Biochemist: The target is a SmpA/OmlA domain-containing lipoprotein from Pseudomonadota, possibly just one domain of it.

Its sequence is: MKLPFALCAALLAGCATQAPAPGSVVAAERLSAAVVAGRTTKAELLAAFGPTKSVRFDSGYEAWVYQSPAGGGRFSEFVVLIDPAGVVSKTRTRAQSTP

The starting minibinder, 94 residues long, is: GRYRYFYRYRRYYRRLRRILLRQGVTDREDLYFAFFQLIRRTSQAVEREEGDRFSFMLNLSFDELPPPRRVRIKIIVTRISPDEIEVELELEPQ

Computed backbone of the complex, before any changes:
């Protein structure tokens, strides 16, 4: 067993059976200006951009995703990795293949 | 919010991590980014696909790898029940 069922304390998350949302839309310029690895906090991201789609890992790390318009109706994904202390540790941008 | 099918994600993280470590990916944060992509792409595929078994290609890029810096993994999803999936990962040649 790779995942213990005791971690099913997130069974309440099963009530969120809807398809995952792609993430909040934020212009790339706003993200690059606001997000500083090693400094920006989760609280500051919430204040600046509101909630967005996320994943929480067992380690306490979180990954948050924003979508940035990239021209031609396409979006880039801006992924923010947040450490257990609530500080952004790393960011990564990935182009989406379809809108 | 948590992705629906991945609240029991530890099994899939360990499997993906094993593949990536064997390919030379060692940066812990890059492993988290890769797993996030697995979760996101699998959730999107489950939403789109109608059948009980389907697959897609997960293409991952890592700066610490020699060119072309990519690992390609075929993701095979089987619907076990309305609320449960099984995910298999197959490393693919470049």
């Amino acid at each position: 067993m790779k995942l213990p069922f005791a971690l099913c304390a997130a069974l309440l998350a099963g009530c969120a059976t809807q398809a995952p949302a792609p993430g909040s839309v934020v212009a790339a310029e706003r993200l690059s200006a606001a997000v500083v690895a090693g400094r920006t906090t989760k609280a500051e991201l919430l204040a600046a951009f509101g909630p967005t789609k996320s994943v929480r890992f067992d380690s306490g790390y979180e990954a948050w995703v924003y979508q940035s318009p990239a021209g031609g109706g396409r979006f880039s994904e801006f992924v923010v990795l947040i450490d257990p202390a609530g500080v952004v540790s790393k960011t990564r941008t990935r182009a989406q293949s379809t809108p | 919010g948590r992705y629906r099918y991945f609240y029991r994600y530890r099994r899939y993280y360990r499997r993906l991590r094993r593949i990536l470590l064997r390919q030379g990916v060692t940066d812990r944060e890059d492993l988290y980014f890769a797993f996030f992509q697995l979760i996101r792409r699998t959730s999107q595929a489950v939403e789109r696909e109608e059948g009980d078994r389907f697959s897609f290609m997960l293409n991952l890029s890592f700066d610490e790898l020699p060119p072309p810096r990519r690992v390609r993994i075929k993701i095979i999803v089987t619907r076990i029940s309305p609320d449960e999936i099984e995910v298999e990962l197959e490393l693919e040649p470049q």

Where does it sit?

Structural biologist: Every structure and binding outcome here is computed rather than measured. The binder's second helix lies across the target's strands, covering Val55, Phe57, Val65, Val79 and Leu81. Around this hydrophobic patch, the target presents charged Asp58, Glu77, Lys90, Arg92 and Arg94.

Biochemist: Call the best design so far the template. Is the effect of changing binder arginine 40 to leucine positive, negative or null for affinity?

Structural biologist: Strongly positive, by prediction, so this candidate becomes the template. In the second helix, Arg40 forms a salt bridge with target Glu77, touches Val65 and hydrogen-bonds to the Pro22 backbone. Leucine simply rests against target Pro22. The pose shifts, binder Arg41 takes over the bridge, and binder Phe36 and Gln44 gain packing, so the benefit may come from reseating the helix.

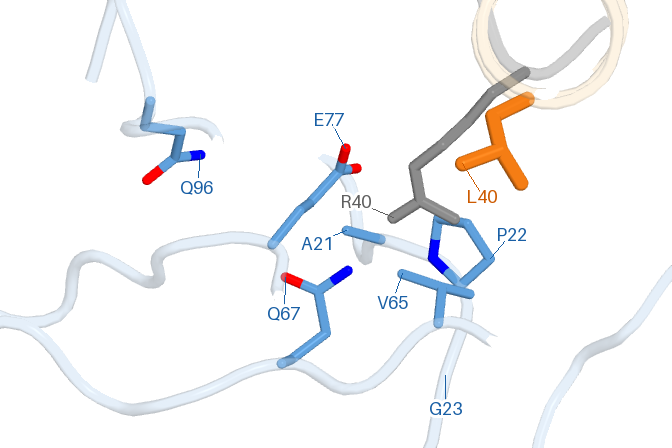
Arginine 40 to leucine near target Pro22, Val65 and Glu77, with the old side chain gray, the new one orange and target residues blue. Only one of the repeated predictions is pictured each time, with dashes for its possible hydrogen bonds; a bond that most other predictions lack is treated as absent in the text.

Biochemist: Does changing tyrosine 13 to phenylalanine and aspartate 63 to proline strengthen the binder's hold?

Structural biologist: Yes, predicted binding strengthens, and both replacements carry forward. Position 13, in the first helix, makes no stable target contact either way here. Loop position 63 goes from no lasting contact to grazing target Arg92. Proline might stiffen that loop, but neither replacement can be credited alone.

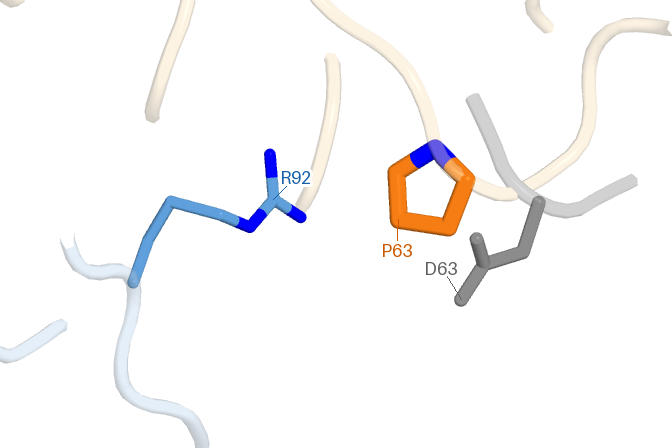
Aspartate 63 to proline, with target Arg92.

Biochemist: With phenylalanine 35 to tyrosine, does the binder become less sticky?

Structural biologist: No, it is predicted to be stickier, and Tyr35 joins the template. Either ring reaches from the second helix to target Phe57. The pose moves, but the contacts don't explain the gain.

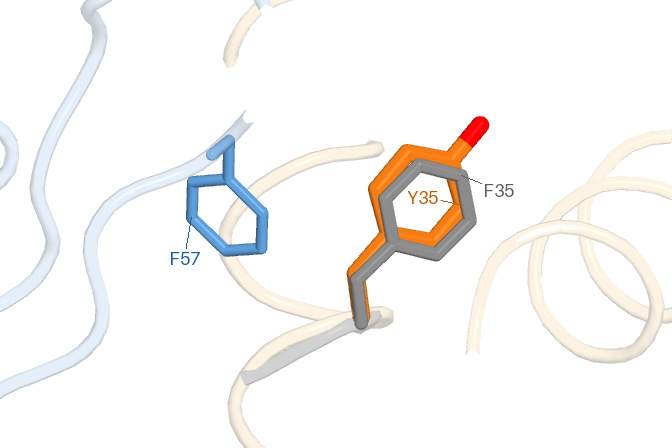
Phenylalanine 35 to tyrosine, with target Phe57.

Biochemist: Do glutamine 37 to aspartate and glycine 51 to serine strengthen or weaken the complex?

Structural biologist: Neither, as modelled, so the template stays. Binder Gln37 hydrogen-bonds to target Arg94. Aspartate makes a salt bridge instead, but sits near the target's negative Glu77, so attraction and repulsion may cancel. Binder loop position 51 has no consistent contact with either side chain.

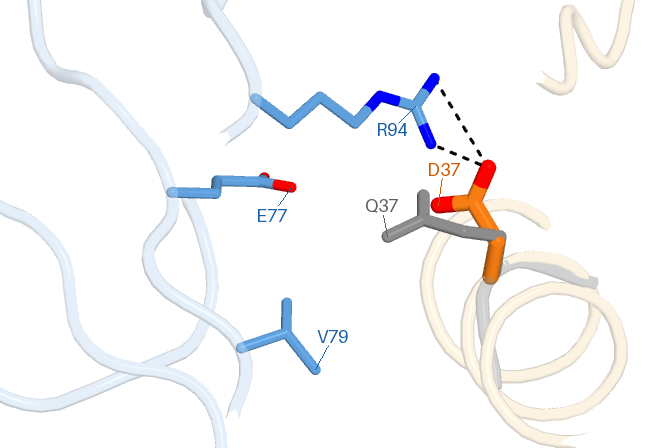
Glutamine 37 to aspartate, with target Glu77, Val79 and Arg94.

Biochemist: Is arginine 41 to isoleucine expected to enhance or reduce affinity?

Structural biologist: It is expected to reduce it greatly. The salt bridge to target Glu77 disappears, and isoleucine only brushes target Pro99. The pose changes, costing binder Glu29, Phe36 and Leu40 some packing, which suggests that the bridge helps position the whole helix.

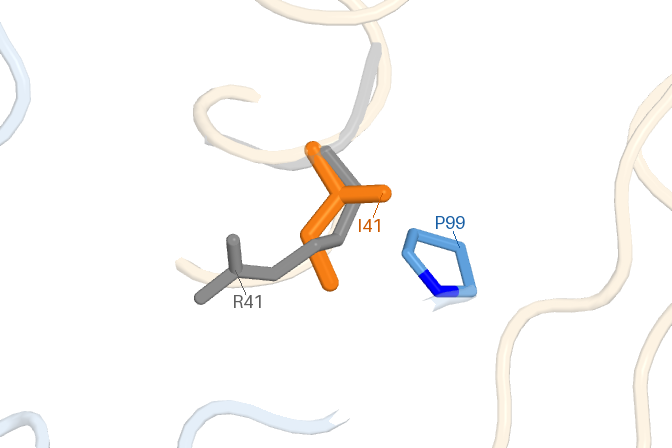
Arginine 41 to isoleucine near target Pro99, with the old binder laid onto the new pose.

Biochemist: What consequence do glutamate 29 to lysine and aspartate 30 to glutamate have for binding?

Structural biologist: Predicted binding becomes weaker. Early in the second helix, Glu30 preserves aspartate's bridges to target Lys90 and Arg92. Binder Lys29 still hydrogen-bonds to target Ser89, but loses target Tyr61 and brings positive charge beside Lys90. That makes lysine the likelier cause, though it isn't isolated.

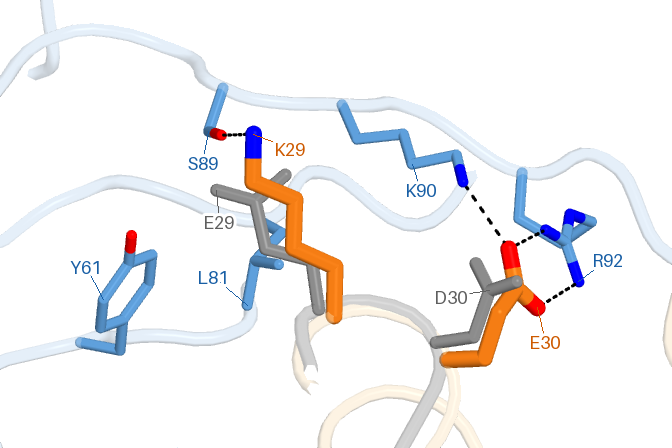
Glutamate 29 to lysine and aspartate 30 to glutamate, with target Tyr61, Ser89, Lys90 and Arg92.

Biochemist: Is the effect of glutamate 29 to asparagine with tyrosine 32 to tryptophan positive, negative or null?

Structural biologist: Strongly negative for computed affinity. The shorter asparagine loses hydrogen bonds to target Tyr61 and Ser89. Tryptophan keeps tyrosine's packing partners but lacks its hydrogen bond to target Ser59. Binder Asp27 and Asp30 also lose their bridges to target Lys90, so the pair seems to disturb a wider polar network.

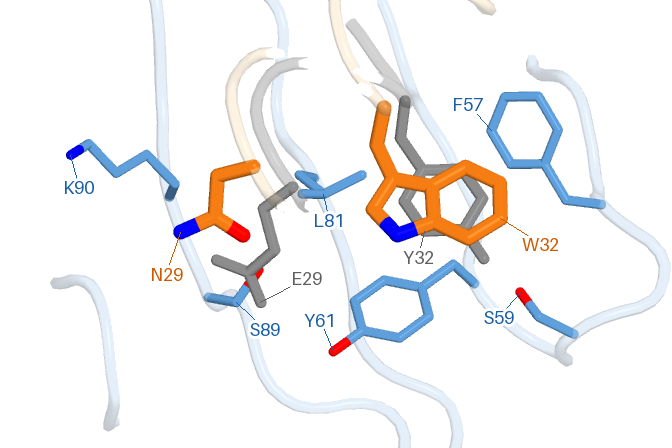
Tyrosine 32 to tryptophan and glutamate 29 to asparagine, with target Ser59, Tyr61, Ser89 and Lys90.

Biochemist: Does isoleucine 39 to methionine strengthen the hold on the target?

Structural biologist: No, modelled binding gets weaker. Both side chains reach from the second helix to target Val55, so the contacts offer no explanation. Perhaps flexible methionine costs more to hold still than branched isoleucine.

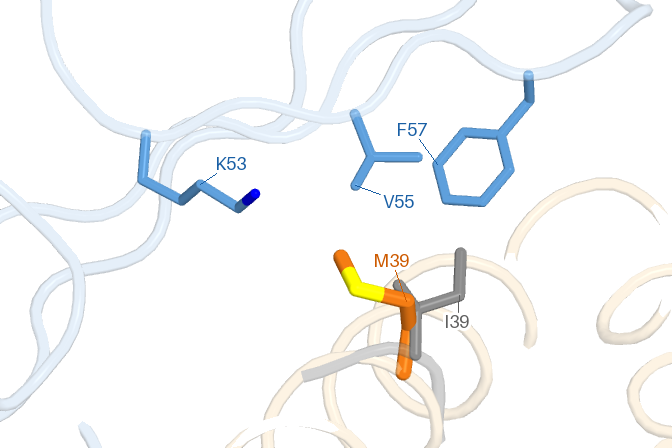
Isoleucine 39 to methionine, with target Lys53, Val55 and Phe57.

Biochemist: With tyrosine 32 to glutamate and glutamine 37 to glutamate, is the binder less sticky?

Structural biologist: Yes, it is predicted to be far less sticky. This candidate has no reliable pose, so its contacts are unknown. In the template, Tyr32 nestles against target Phe57, Tyr61 and Leu81, where a charge would plausibly be costly. Glutamate replacing Gln37, the partner of target Arg94, might also repel target Glu77.

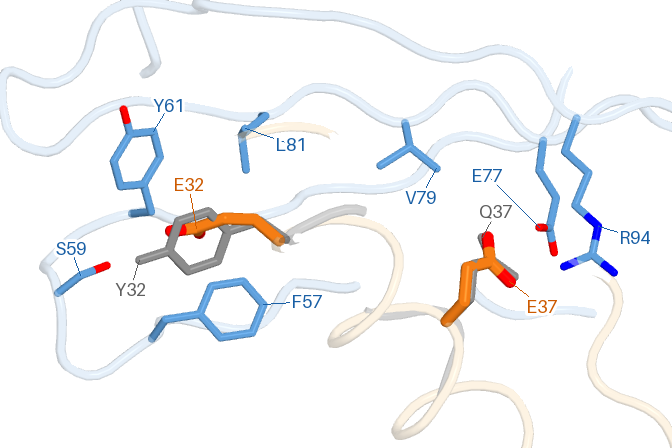
Tyrosine 32 and glutamine 37 to glutamate, laid onto the earlier design's pose, with target Phe57, Tyr61, Glu77 and Arg94.

Biochemist: Does tyrosine 32 to phenylalanine strengthen or weaken the complex?

Structural biologist: It does neither in the predictions, and the template keeps tyrosine. The ring still meets target Phe57, Tyr61 and Leu81. The lost hydrogen bond to target Ser59 appears dispensable, or is offset by new contacts, including a bridge from binder Glu64 to target Lys90.

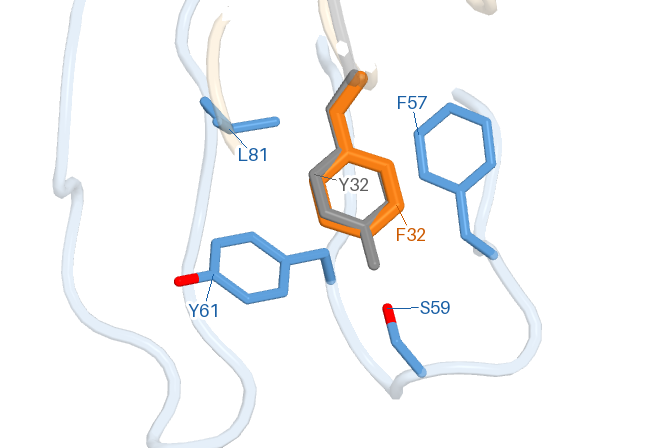
Tyrosine 32 to phenylalanine, with target Phe57, Ser59, Tyr61 and Leu81.

Biochemist: Is phenylalanine 13 to leucine plus tyrosine 32 to leucine expected to enhance or reduce affinity?

Structural biologist: Expected to do neither, so the template stands. Its Phe13 now touches target Phe57, a contact leucine loses. Binder Leu32 keeps tyrosine's hydrophobic partners without the hydrogen bond, suggesting that a ring is optional there. Elsewhere, binder Glu64 gains bridges to target Lys90 and Arg92, perhaps balancing contacts lost by binder Asp27 and Glu29.

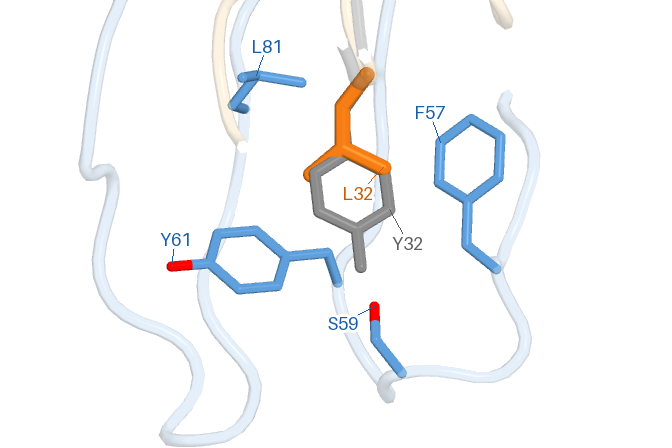
Tyrosine 32 to leucine, with target Phe57, Ser59, Tyr61 and Leu81.

Biochemist: What happens to binding with aspartate 30 to tyrosine and phenylalanine 33 to valine?

Structural biologist: It is predicted to become much weaker. Tyrosine leans on target Lys90 but cannot replace aspartate's salt bridges. Binder Phe33 spans target Val79, Leu81, Lys90, Thr91 and Arg92, whereas little valine reaches only Leu81 and Arg92. Lost charge pairing and lost packing could both contribute.

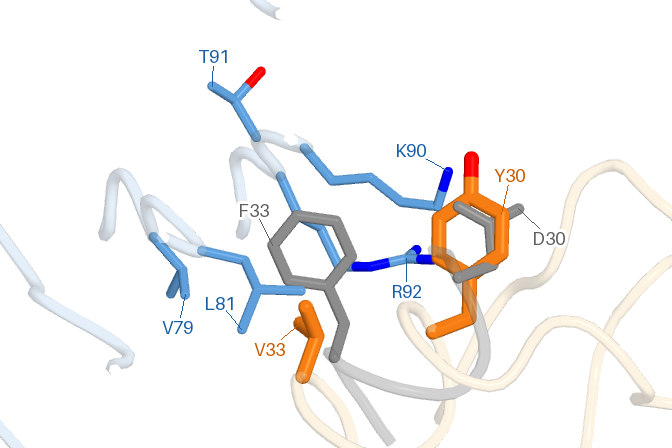
Phenylalanine 33 to valine and aspartate 30 to tyrosine, with target Val79, Leu81, Lys90 and Arg92.

Biochemist: Is aspartate 30 to tyrosine with leucine 40 to threonine positive, negative or null for affinity?

Structural biologist: Very negative, as computed. Tyrosine lies against target Lys90 and Arg92 without pairing their charges, and threonine gives up leucine's current contacts with target Pro22 and Lys53. The binder shifts, and its Arg41 loses target Glu77. Either replacement could be responsible.

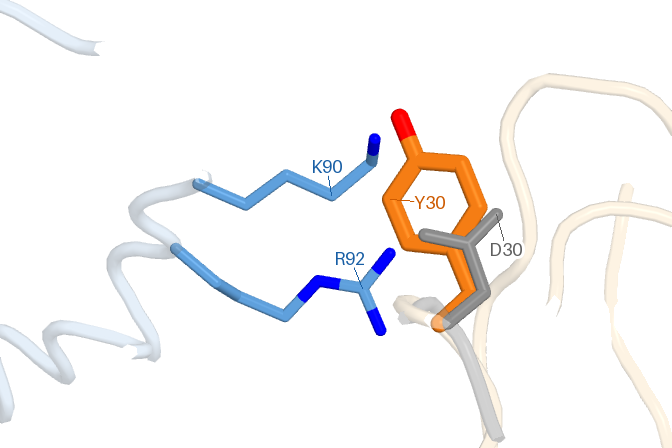
Aspartate 30 to tyrosine near target Lys90 and Arg92, with the old binder laid onto the new pose.

Biochemist: Does glutamine 44 to threonine strengthen the binder's grip?

Structural biologist: No, predicted binding stays roughly where it was, and glutamine remains. Farther along the second helix, Gln44 touches target Pro22, while threonine makes no lasting contact. That touch probably contributes little.

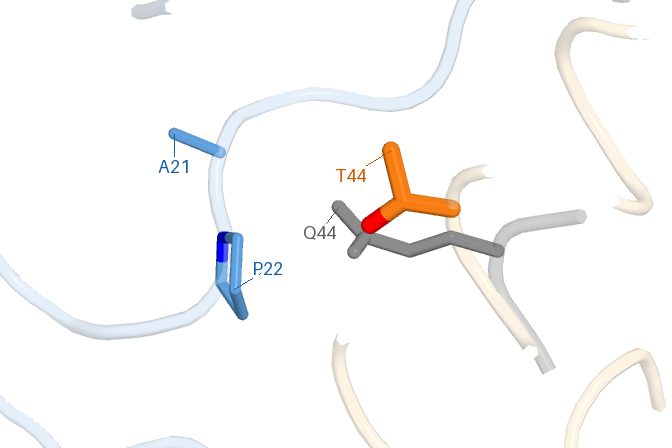
Glutamine 44 to threonine, with target Ala21 and Pro22.

Biochemist: With glutamine 37 to aspartate alone, does the binder become less sticky?

Structural biologist: No, about equally sticky in the model, so the template is unchanged. Again the hydrogen bond to target Arg94 gives way to a salt bridge near target Glu77. An added charge pair need not help when a like charge is close by.

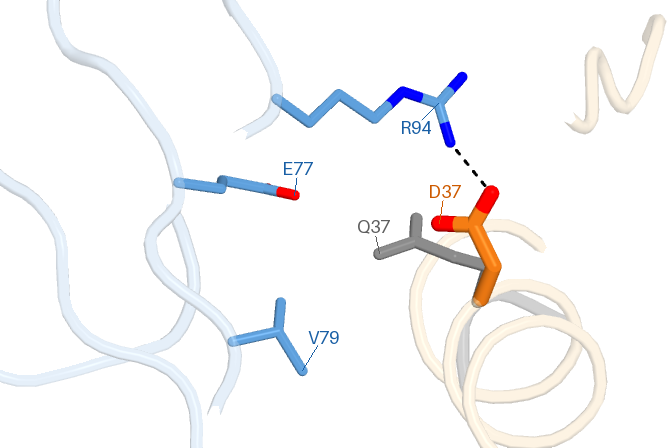
Glutamine 37 to aspartate, with target Glu77, Val79 and Arg94.

Biochemist: Do arginine 10 to leucine and aspartate 30 to proline strengthen or weaken the complex?

Structural biologist: They are predicted to weaken it greatly. Leucine loses the first helix's bridge to target Asp58. Proline loses those to target Lys90 and Arg92, merely skimming the latter, and may distort the second helix. The pose shifts and binder Asp27 and Glu29 lose contacts too, but the two replacements' effects can't be separated.

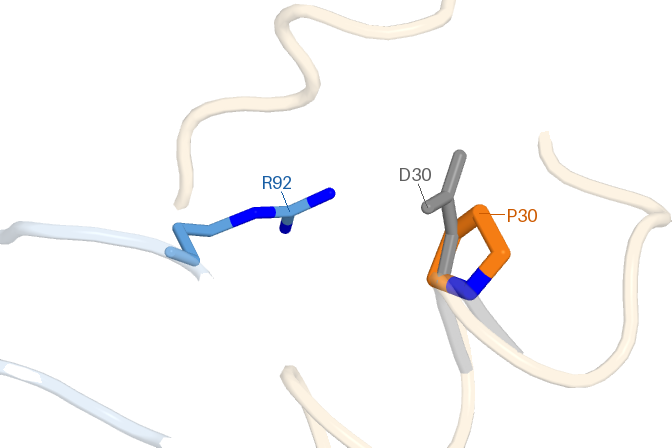
Aspartate 30 to proline near target Arg92, with the old binder laid onto the new pose.

Biochemist: Which candidate ranks highest overall?

Structural biologist: The one combining arginine 40 to leucine, tyrosine 13 to phenylalanine, aspartate 63 to proline and phenylalanine 35 to tyrosine. It is predicted to bind far better than the start, with a confidently modelled interface.

Its sequence is: GRYRYFYRYRRYFRRLRRILLRQGVTDREDLYFAYFQLILRTSQAVEREEGDRFSFMLNLSFPELPPPRRVRIKIIVTRISPDEIEVELELEPQ

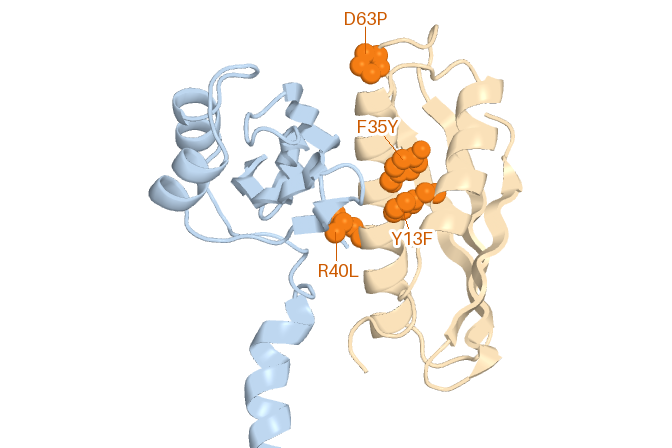
The whole final complex, with the target pale blue, the binder pale orange and side chains that differ from the start as orange spheres.

Biochemist: So what does this target want from a binder?

Structural biologist: The predictions favor a helix with a hydrophobic face against the target's strands. On the binder, that means large rings at Phe33 and Phe36, although the latter is judged from contacts alone, flanked by Tyr35, branched Ile39 and Leu40. Position 32 accepts tyrosine, phenylalanine or apparently leucine, while positions 37 and 44 allow some variation.

Around that face, they favor complementary partners: binder Arg41 for target Glu77, an acid at binder position 30 for target Lys90 and Arg92, binder Glu29 for target Tyr61 and Ser89, and possibly binder Arg10 for target Asp58. They argue against isoleucine at 41 and methionine at 39. With less certainty, because those replacements come in pairs, they also disfavor shrinking Phe33, putting glutamate or tryptophan at 32, and removing the acids at 29 and 30.